The binder covers a surface of the mRNA interferase HigB that has two characters. On one side, strands and their neighboring loops present mostly hydrophobic side chains near the N-terminus. On the other, helices display basic and aromatic residues.

Target sequence: MRILSRSTLRNFGETHPDASEALKTWYYEASHADWQSPVDVKSAHRNASIIANNRVVFNIKGNSYRLIVAIRYDIGIIFIRFIGTHAEYDKVDAETI

Starting antibody Fv: VH: EVKLLESGPGLVQPSQTLSLTCTVSGFSLSSSGVSWVRQPPGKGLEWIAAIYGGDYKLYNSALKSRLSINRDTSKSQVFLKMNSLQTEDTAIYFCTREESTKYFDYWGPGTMVTVSS VL: DIQMTQSPPSLSASLGDKVTITCQASQDIIDNVAWYQQKPGKAPRQLIRYADELFLGTPSRFSGSGSGRDFSFSISNVASEDIASYYCLQDDDLFTFGAGTKLEIK

The predicted pose of the binder on its target:
């Protein structure tokens, strides 16, 4: 899958060094994947939350961080919508951000 | 059979606008990405821009202020526009298909663009 | 912006030699390196993605390795058809080619 924007994850890892390796692991797995549907995402990431508007919420470094993406399965692109702490995540609307 | 073919003006003057067309066949622009790559004579490769399904666009940071990439899916064409041409924009311009993530499997033969007064 | 420092700029090799080309990224790019071959007067041909994954039709004597910032590309048993320029490409954030390496056979 092509992941846009890679710089969002890189910049977050620079300001949150404890997230850096977990984000690199997630990025490696997602970029090498060929997810065709939410079922494929759940098979690869059992703790991911499938939500409306083609969105998925991933746990990064256990429960420390949340990653919200929008997935266009038809064109093979993952859009990074949000990366933040659990507390920051509680303040956003995952379906619309 | 997948094909890409570049077409352009050949010779243009400095300060003018370059317009290039990549005509594709054998695949849908709604499902594959297309990139433009240029190569000045005797020099290396430089990526310029890409367009993906859903009209998502990427631009080389150094050139972004002068670039526009667009497509007409019904005509199977991708268009590259570059404003304010200079002599250093002289290059062979290629278009290429990104069939799957980071896999560029087909390239056009390239079209030479010479920027000279 | 991510820069790719490719070396050497040129190589001379004998048939059957092993040659190695290197690229260093200005930042950690994980495995997001591709390698390209361009024969004289031709469009480029991609040989490798993700630092070490060969594409269909790439001979097994081509190989890649590396992660982070330091990447290598090797041709074992160099043949006359390998006369070309070779480029690394970072594809982690946008796309940046290295300056290229011209391979000649002596």

Every structure and binding outcome here is computed, and none is measured. H: and L: mark the antibody's heavy and light chains, each numbered sequentially, while residues without a prefix belong to the target.

At the start, H:Y52, H:Y56 and H:L58 cover the strand residues L4, I77 and F79, and CDR-H3 meets M1 and R2. The light chain faces the helices, with acidic side chains at R6, R10 and K24 and further contacts at Y27, Y28 and H32. Each trial is compared with the working design, the best one so far.

## Trial 1

What does H:S31R + H:T101N + L:D28E do to the starting design?

Predicted affinity rises, and this becomes the working design. H:S31 had no stable contact, whereas arginine hydrogen-bonds to the D74 backbone. H:N101 trades threonine's contacts with M1 for hydrogen bonds to the I75 and G76 backbone, while still holding R2. The longer L:E28 keeps the K24 salt bridge and adds one to R6, though its backbone bond to R10 goes. Extra reach and new polar partners plausibly help, but no single substitution can take the credit.

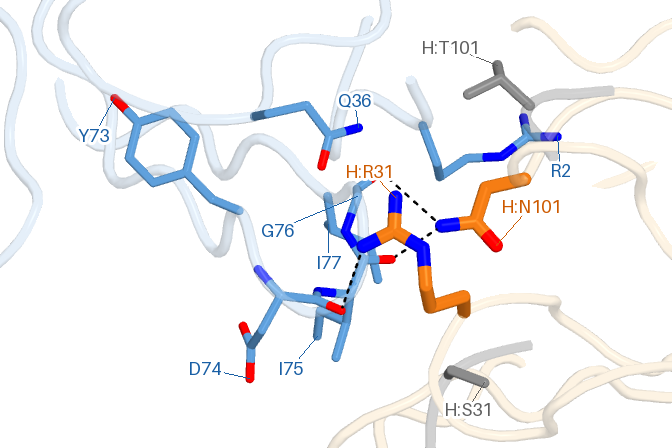
H:T101N and H:S31R near R2, D74, I75 and G76, with old side chains gray, new ones orange and target residues blue. Each close-up shows one of several predicted models, with close polar atoms joined by dashes; the description keeps to bonds found in a majority of the models.

## Trial 2

How does H:Y56I + H:N101F + L:Y50T fare?

The calculation strongly disfavors it. No reliable pose emerges, so only the old contacts offer clues. H:Y56 lay against L4 and F79, and L:Y50 against H32; both rings become smaller, branched side chains. Phenylalanine also lacks the amide with which H:N101 can bond to the target's backbone. Any of these losses could be responsible.

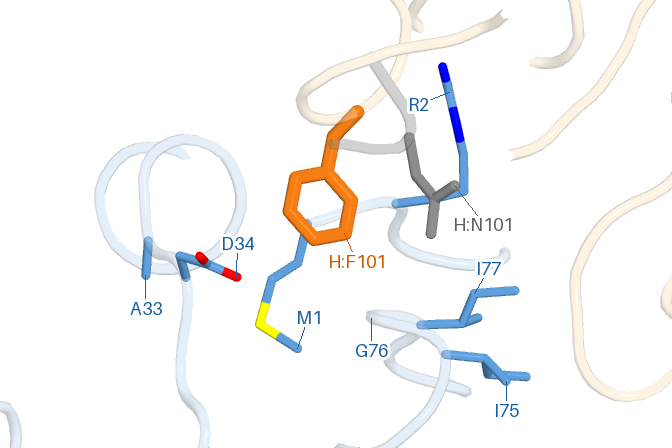
H:N101F overlaid on the earlier design's pose, near M1, R2, I75 and G76.

## Trial 3

What follows from H:Y56F + L:D31E + L:F95Y?

Predicted affinity falls sharply. H:F56 still covers L4 and F79, but L:E31 only grazes Y28 and loses aspartate's hydrogen bond to H32. L:Y95 largely gives up phenylalanine's packing on R2, and the H:E98 salt bridge to R2 disappears. The light-chain substitutions look the likelier culprits, though neither is tested alone.

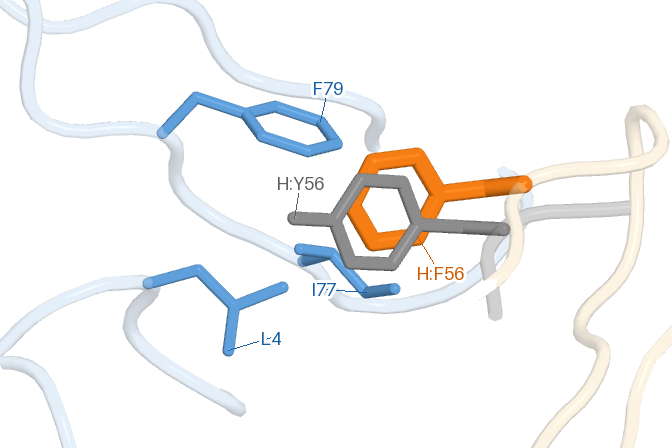
H:Y56F beside L4, I77 and F79.

## Trial 4

Where does L:N32E + L:D92Y + L:D93Y lead?

The predicted effect is strongly negative, and the complex cannot be placed with confidence. L:D92 formed salt bridges with R6 and R10, which tyrosine cannot replace. L:N32 hydrogen-bonded to Y27 and rested against it, while L:D93 only skimmed S7 and R10. Exchanging two acids for bulky rings near arginines is a plausible cause.

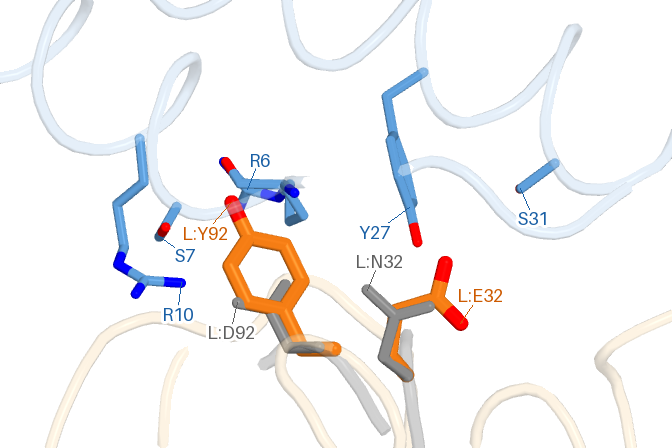
L:D92Y and L:N32E overlaid on the earlier design's pose, near R6, R10 and Y27.

## Trial 5

What happens with H:G53Q alone?

Predicted affinity drops steeply. Glycine hardly reached I75, and glutamine now packs against it, yet across the interface L:D31 loses its hydrogen bond to H32. The larger side chain may shift the binder, or CDR-H2 may need glycine's backbone freedom. An added contact does not guarantee a better fit.

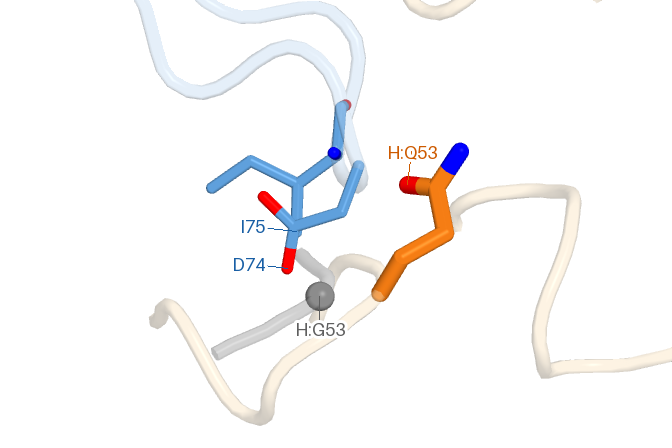
H:G53Q beside D74 and I75.

## Trial 6

What is the effect of H:E98D + L:D31S?

The pair is disfavored by the calculation. The shorter H:D98 preserves the salt bridge to R2, but L:S31 makes only glancing contact with Y28 and H32, where aspartate packed and hydrogen-bonded. L:E28 also loses its bridge to R6. A looser hold on the helices probably outweighs the new backbone bonds made by H:N101.

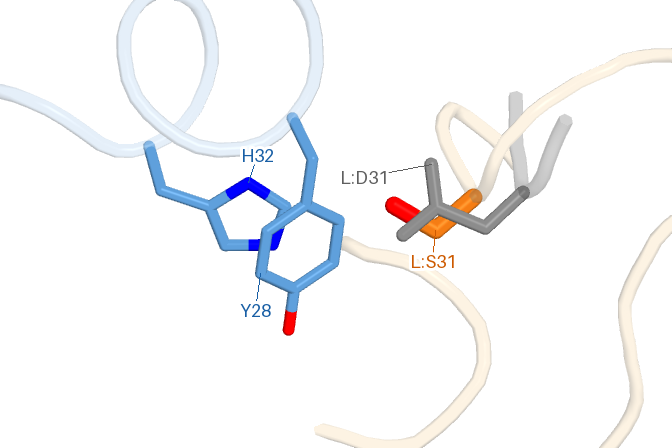
L:D31S beside Y28 and H32.

## Trial 7

How does the calculation judge H:Y52F?

Predicted affinity is essentially unchanged, so the working design stays. Phenylalanine keeps tyrosine's packing on I77 and also touches R2, while L:D91 loses a backbone hydrogen bond to R2. The hydroxyl, which has not bonded to R2 since trial 1, appears dispensable.

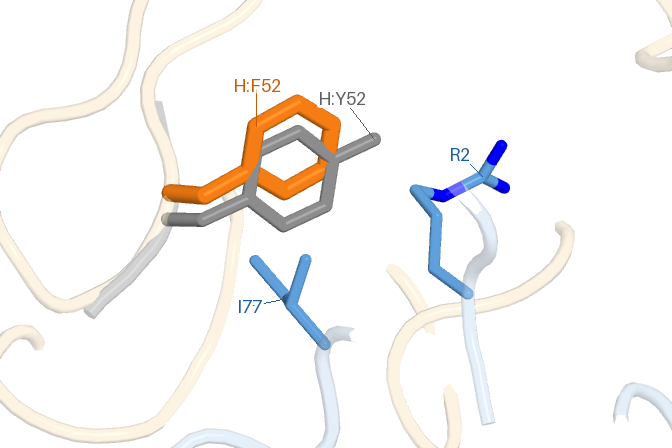
H:Y52F beside R2 and I77.

## Trial 8

What comes of H:Y103W + L:I29Q + L:D92Y?

A large fall in predicted affinity follows, with no dependable pose. H:Y103 and L:I29 lay at the fringes of R2 and R6, respectively, but L:D92 paired with both R6 and R10. As in trial 4, removing that acid is a natural suspect, although the other substitutions could disturb the loops themselves.

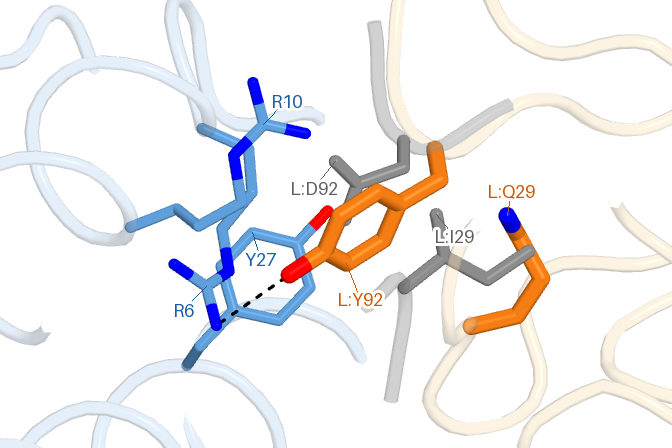
L:D92Y and L:I29Q with R6, R10 and Y27.

## Trial 9

What does H:Y52E bring?

Its predicted effect is heavily negative. Glutamate still touches I77 and gains a salt bridge to R2, while L:D91 loses its own bridge and backbone bond to that arginine. Since phenylalanine is tolerated here, the position seems to want a ring against I77. A partly buried charge may cost more than its ion pair returns.

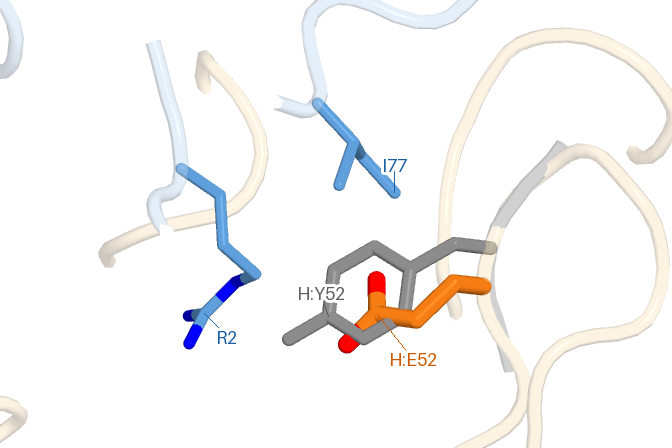
H:Y52E beside R2 and I77.

## Trial 10

How does the design respond to H:L58G?

Predicted affinity is much lower. Leucine only brushed L4, and glycine makes no lasting contact, a loss too small to explain the result. The light chain also shifts, with L:E28 and L:I30 losing contacts to R6. Leucine may support the binder's own structure, but the contacts cannot establish that.

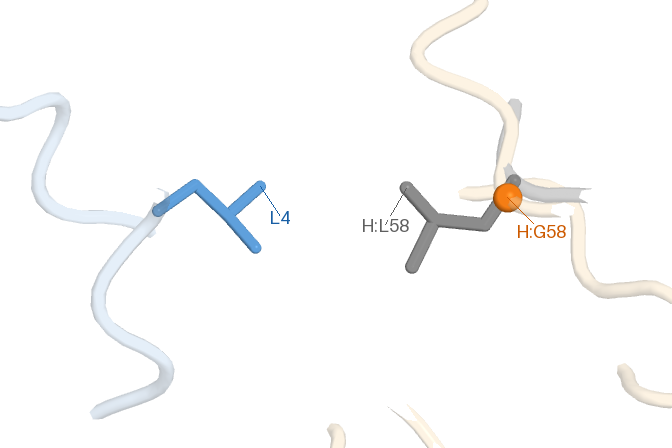
H:L58G beside L4.

## Trial 11

What results from L:D91N?

The calculation favors it, and it joins the working design. Aspartate made a salt bridge and a backbone hydrogen bond to R2, whereas asparagine has little contact there, and the H:E98 bridge goes too. However, H:K102 no longer sits close to the like charge of R2 and now hydrogen-bonds to the backbone of target S31. L:E28 regains its backbone bond to R10. This rearrangement may be worth more than the lost ion pairs.

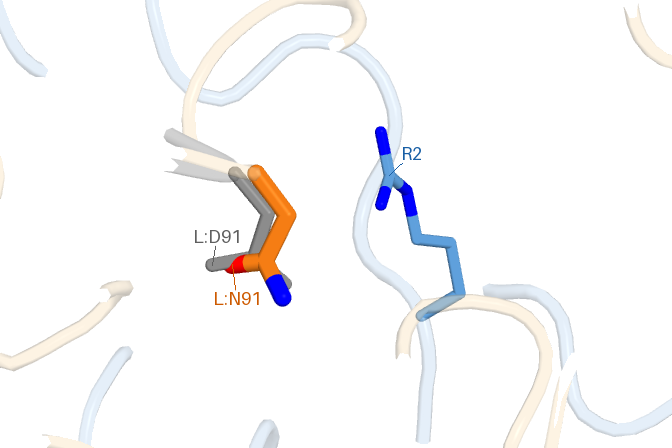
L:D91N beside R2.

## Trial 12

How does H:G53A + L:D31N + L:D92E turn out?

Predicted affinity falls a long way, and no trustworthy pose is found. Each change looks mild: a methyl group near I75, an amide replacing the acid at H32, and a longer acid facing R6 and R10. All three positions have appeared in disfavored variants, suggesting tight demands on shape or charge, but the cause cannot be isolated.

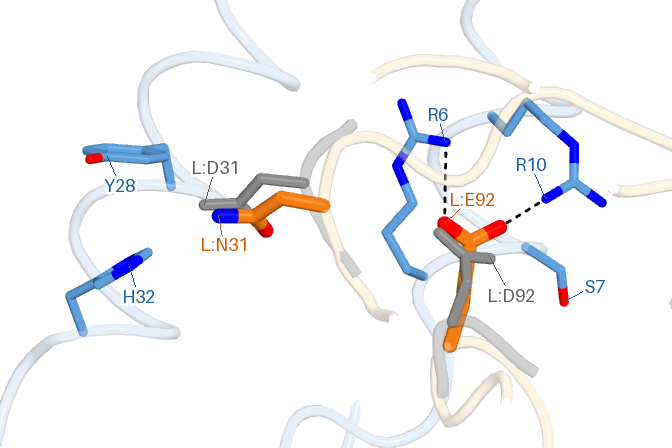
L:D92E and L:D31N with R6, R10, Y28 and H32.

## Trial 13

What does the calculation make of L:L94I?

The predicted effect is neutral, and the substitution is not kept. Both isomers sit at the edge of R2. L:D93 gains a backbone hydrogen bond to R2, while H:K102 and L:E28 lose bonds to S31 and R6. This peripheral position seems indifferent to the change in branching.

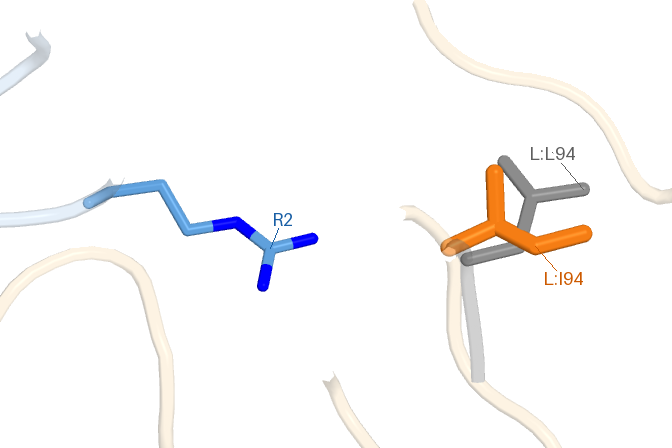
L:L94I beside R2.

## Trial 14

What follows from H:Y56V + L:I29T?

The pair is strongly disfavored by the calculation. Valine still meets F79 but no longer spans to L4 as tyrosine did. L:T29 loses isoleucine's faint contact with R6, and its neighbors L:E28 and L:I30 let go of that arginine too. Reduced strand coverage and an unsettled CDR-L1 could both contribute.

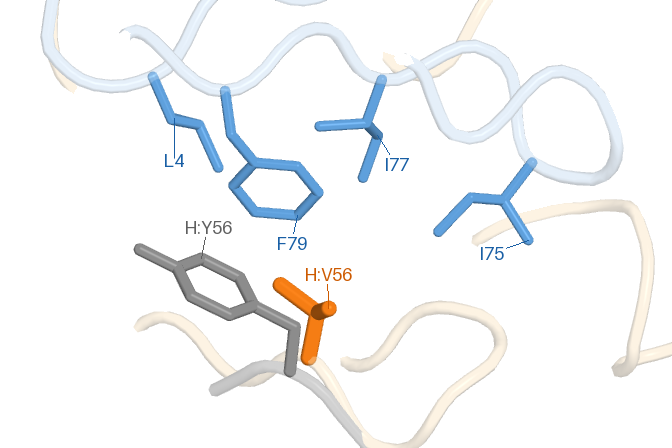
H:Y56V with L4, I75, I77 and F79.

## Trial 15

Where does H:Y52F + L:I29L leave the design?

Predicted affinity goes up, and both substitutions enter the working design. H:F52 now packs on L4 as well as I77, extending the hydrophobic contact. L:L29 only grazes R6, as isoleucine did, and L:Q27 loses a hydrogen bond to R10. H:Y52F alone was neutral before L:D91N arrived, so the gain could reflect L:I29L, the changed background or a combination.

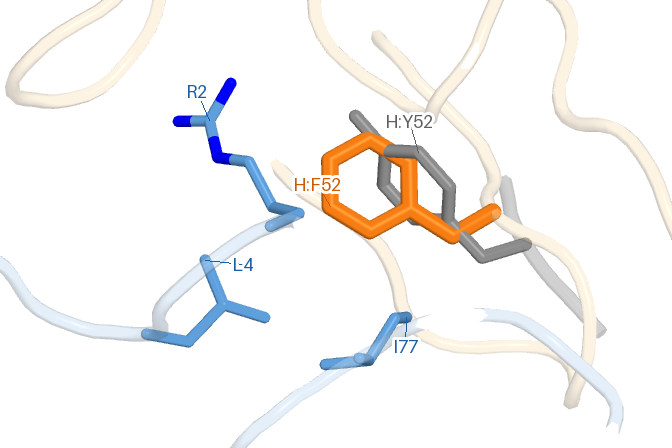
H:Y52F with R2, L4 and I77.

## Trial 16

What is the outcome of H:S30W + L:I30R + L:D31V?

The predicted effect is severely negative, leaving no credible pose. L:I30 nestled among R6, K24 and Y27, where arginine would bring a positive charge close to others. L:V31 cannot reproduce aspartate's hydrogen bond to H32, and H:W30 adds bulk where serine scarcely met I75. Repulsion, lost bonding and crowding are all possible.

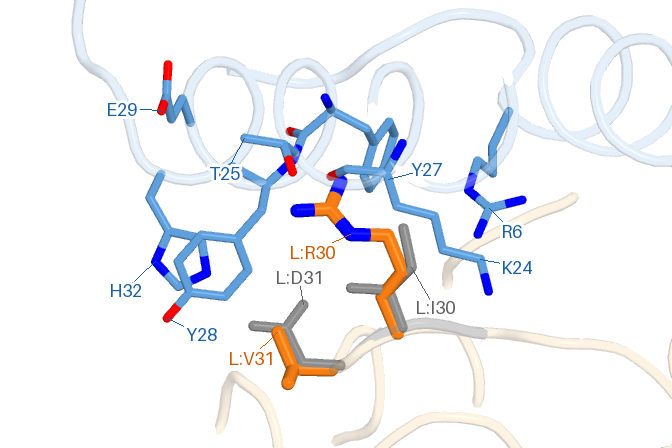
L:I30R and L:D31V overlaid on the earlier design's pose, near R6, K24, Y27, Y28 and H32.

## The resulting design

The best design overall comes from trial 15 and carries H:S31R + H:Y52F + H:T101N + L:D28E + L:I29L + L:D91N. Its interface is confidently modelled, and its predicted affinity is far above that of the start.

Final sequence: VH: EVKLLESGPGLVQPSQTLSLTCTVSGFSLSRSGVSWVRQPPGKGLEWIAAIFGGDYKLYNSALKSRLSINRDTSKSQVFLKMNSLQTEDTAIYFCTREESNKYFDYWGPGTMVTVSS VL: DIQMTQSPPSLSASLGDKVTITCQASQELIDNVAWYQQKPGKAPRQLIRYADELFLGTPSRFSGSGSGRDFSFSISNVASEDIASYYCLQNDDLFTFGAGTKLEIK

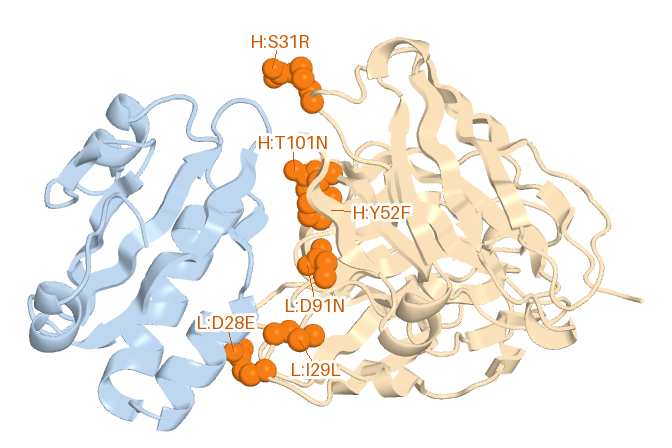
The whole final complex, with the target pale blue, the binder pale orange and side chains that differ from the start as orange spheres.

## What this target wants

On the strands, the predictions favor aromatic rings at H:52 and H:56 to cover L4, I77 and F79, with glycine retained at H:53 and leucine at H:58. Around R2, they favor H:N101 bonding to R2 and the I75 backbone, H:K102 reaching the backbones of M1 and S31, and a neutral amide at L:91. Salt bridges to R2 do not by themselves raise predicted affinity.

On the helices, the favored design places acids at L:28 and L:92 against R6, R10 and K24. Hydrophobic L:I30 fits among R6, K24 and Y27, with L:29 also remaining hydrophobic. L:N32 bonds to Y27, L:D31 engages Y28 and H32, and L:Y50 rests against H32.

The predictions argue against an acid at H:52, glutamine at H:53 and glycine at H:58, each disfavored on its own. Variants that shrink H:Y56, put arginine at L:30, or replace L:D31 or L:D92 even conservatively are also disfavored, though that evidence comes only from combined substitutions.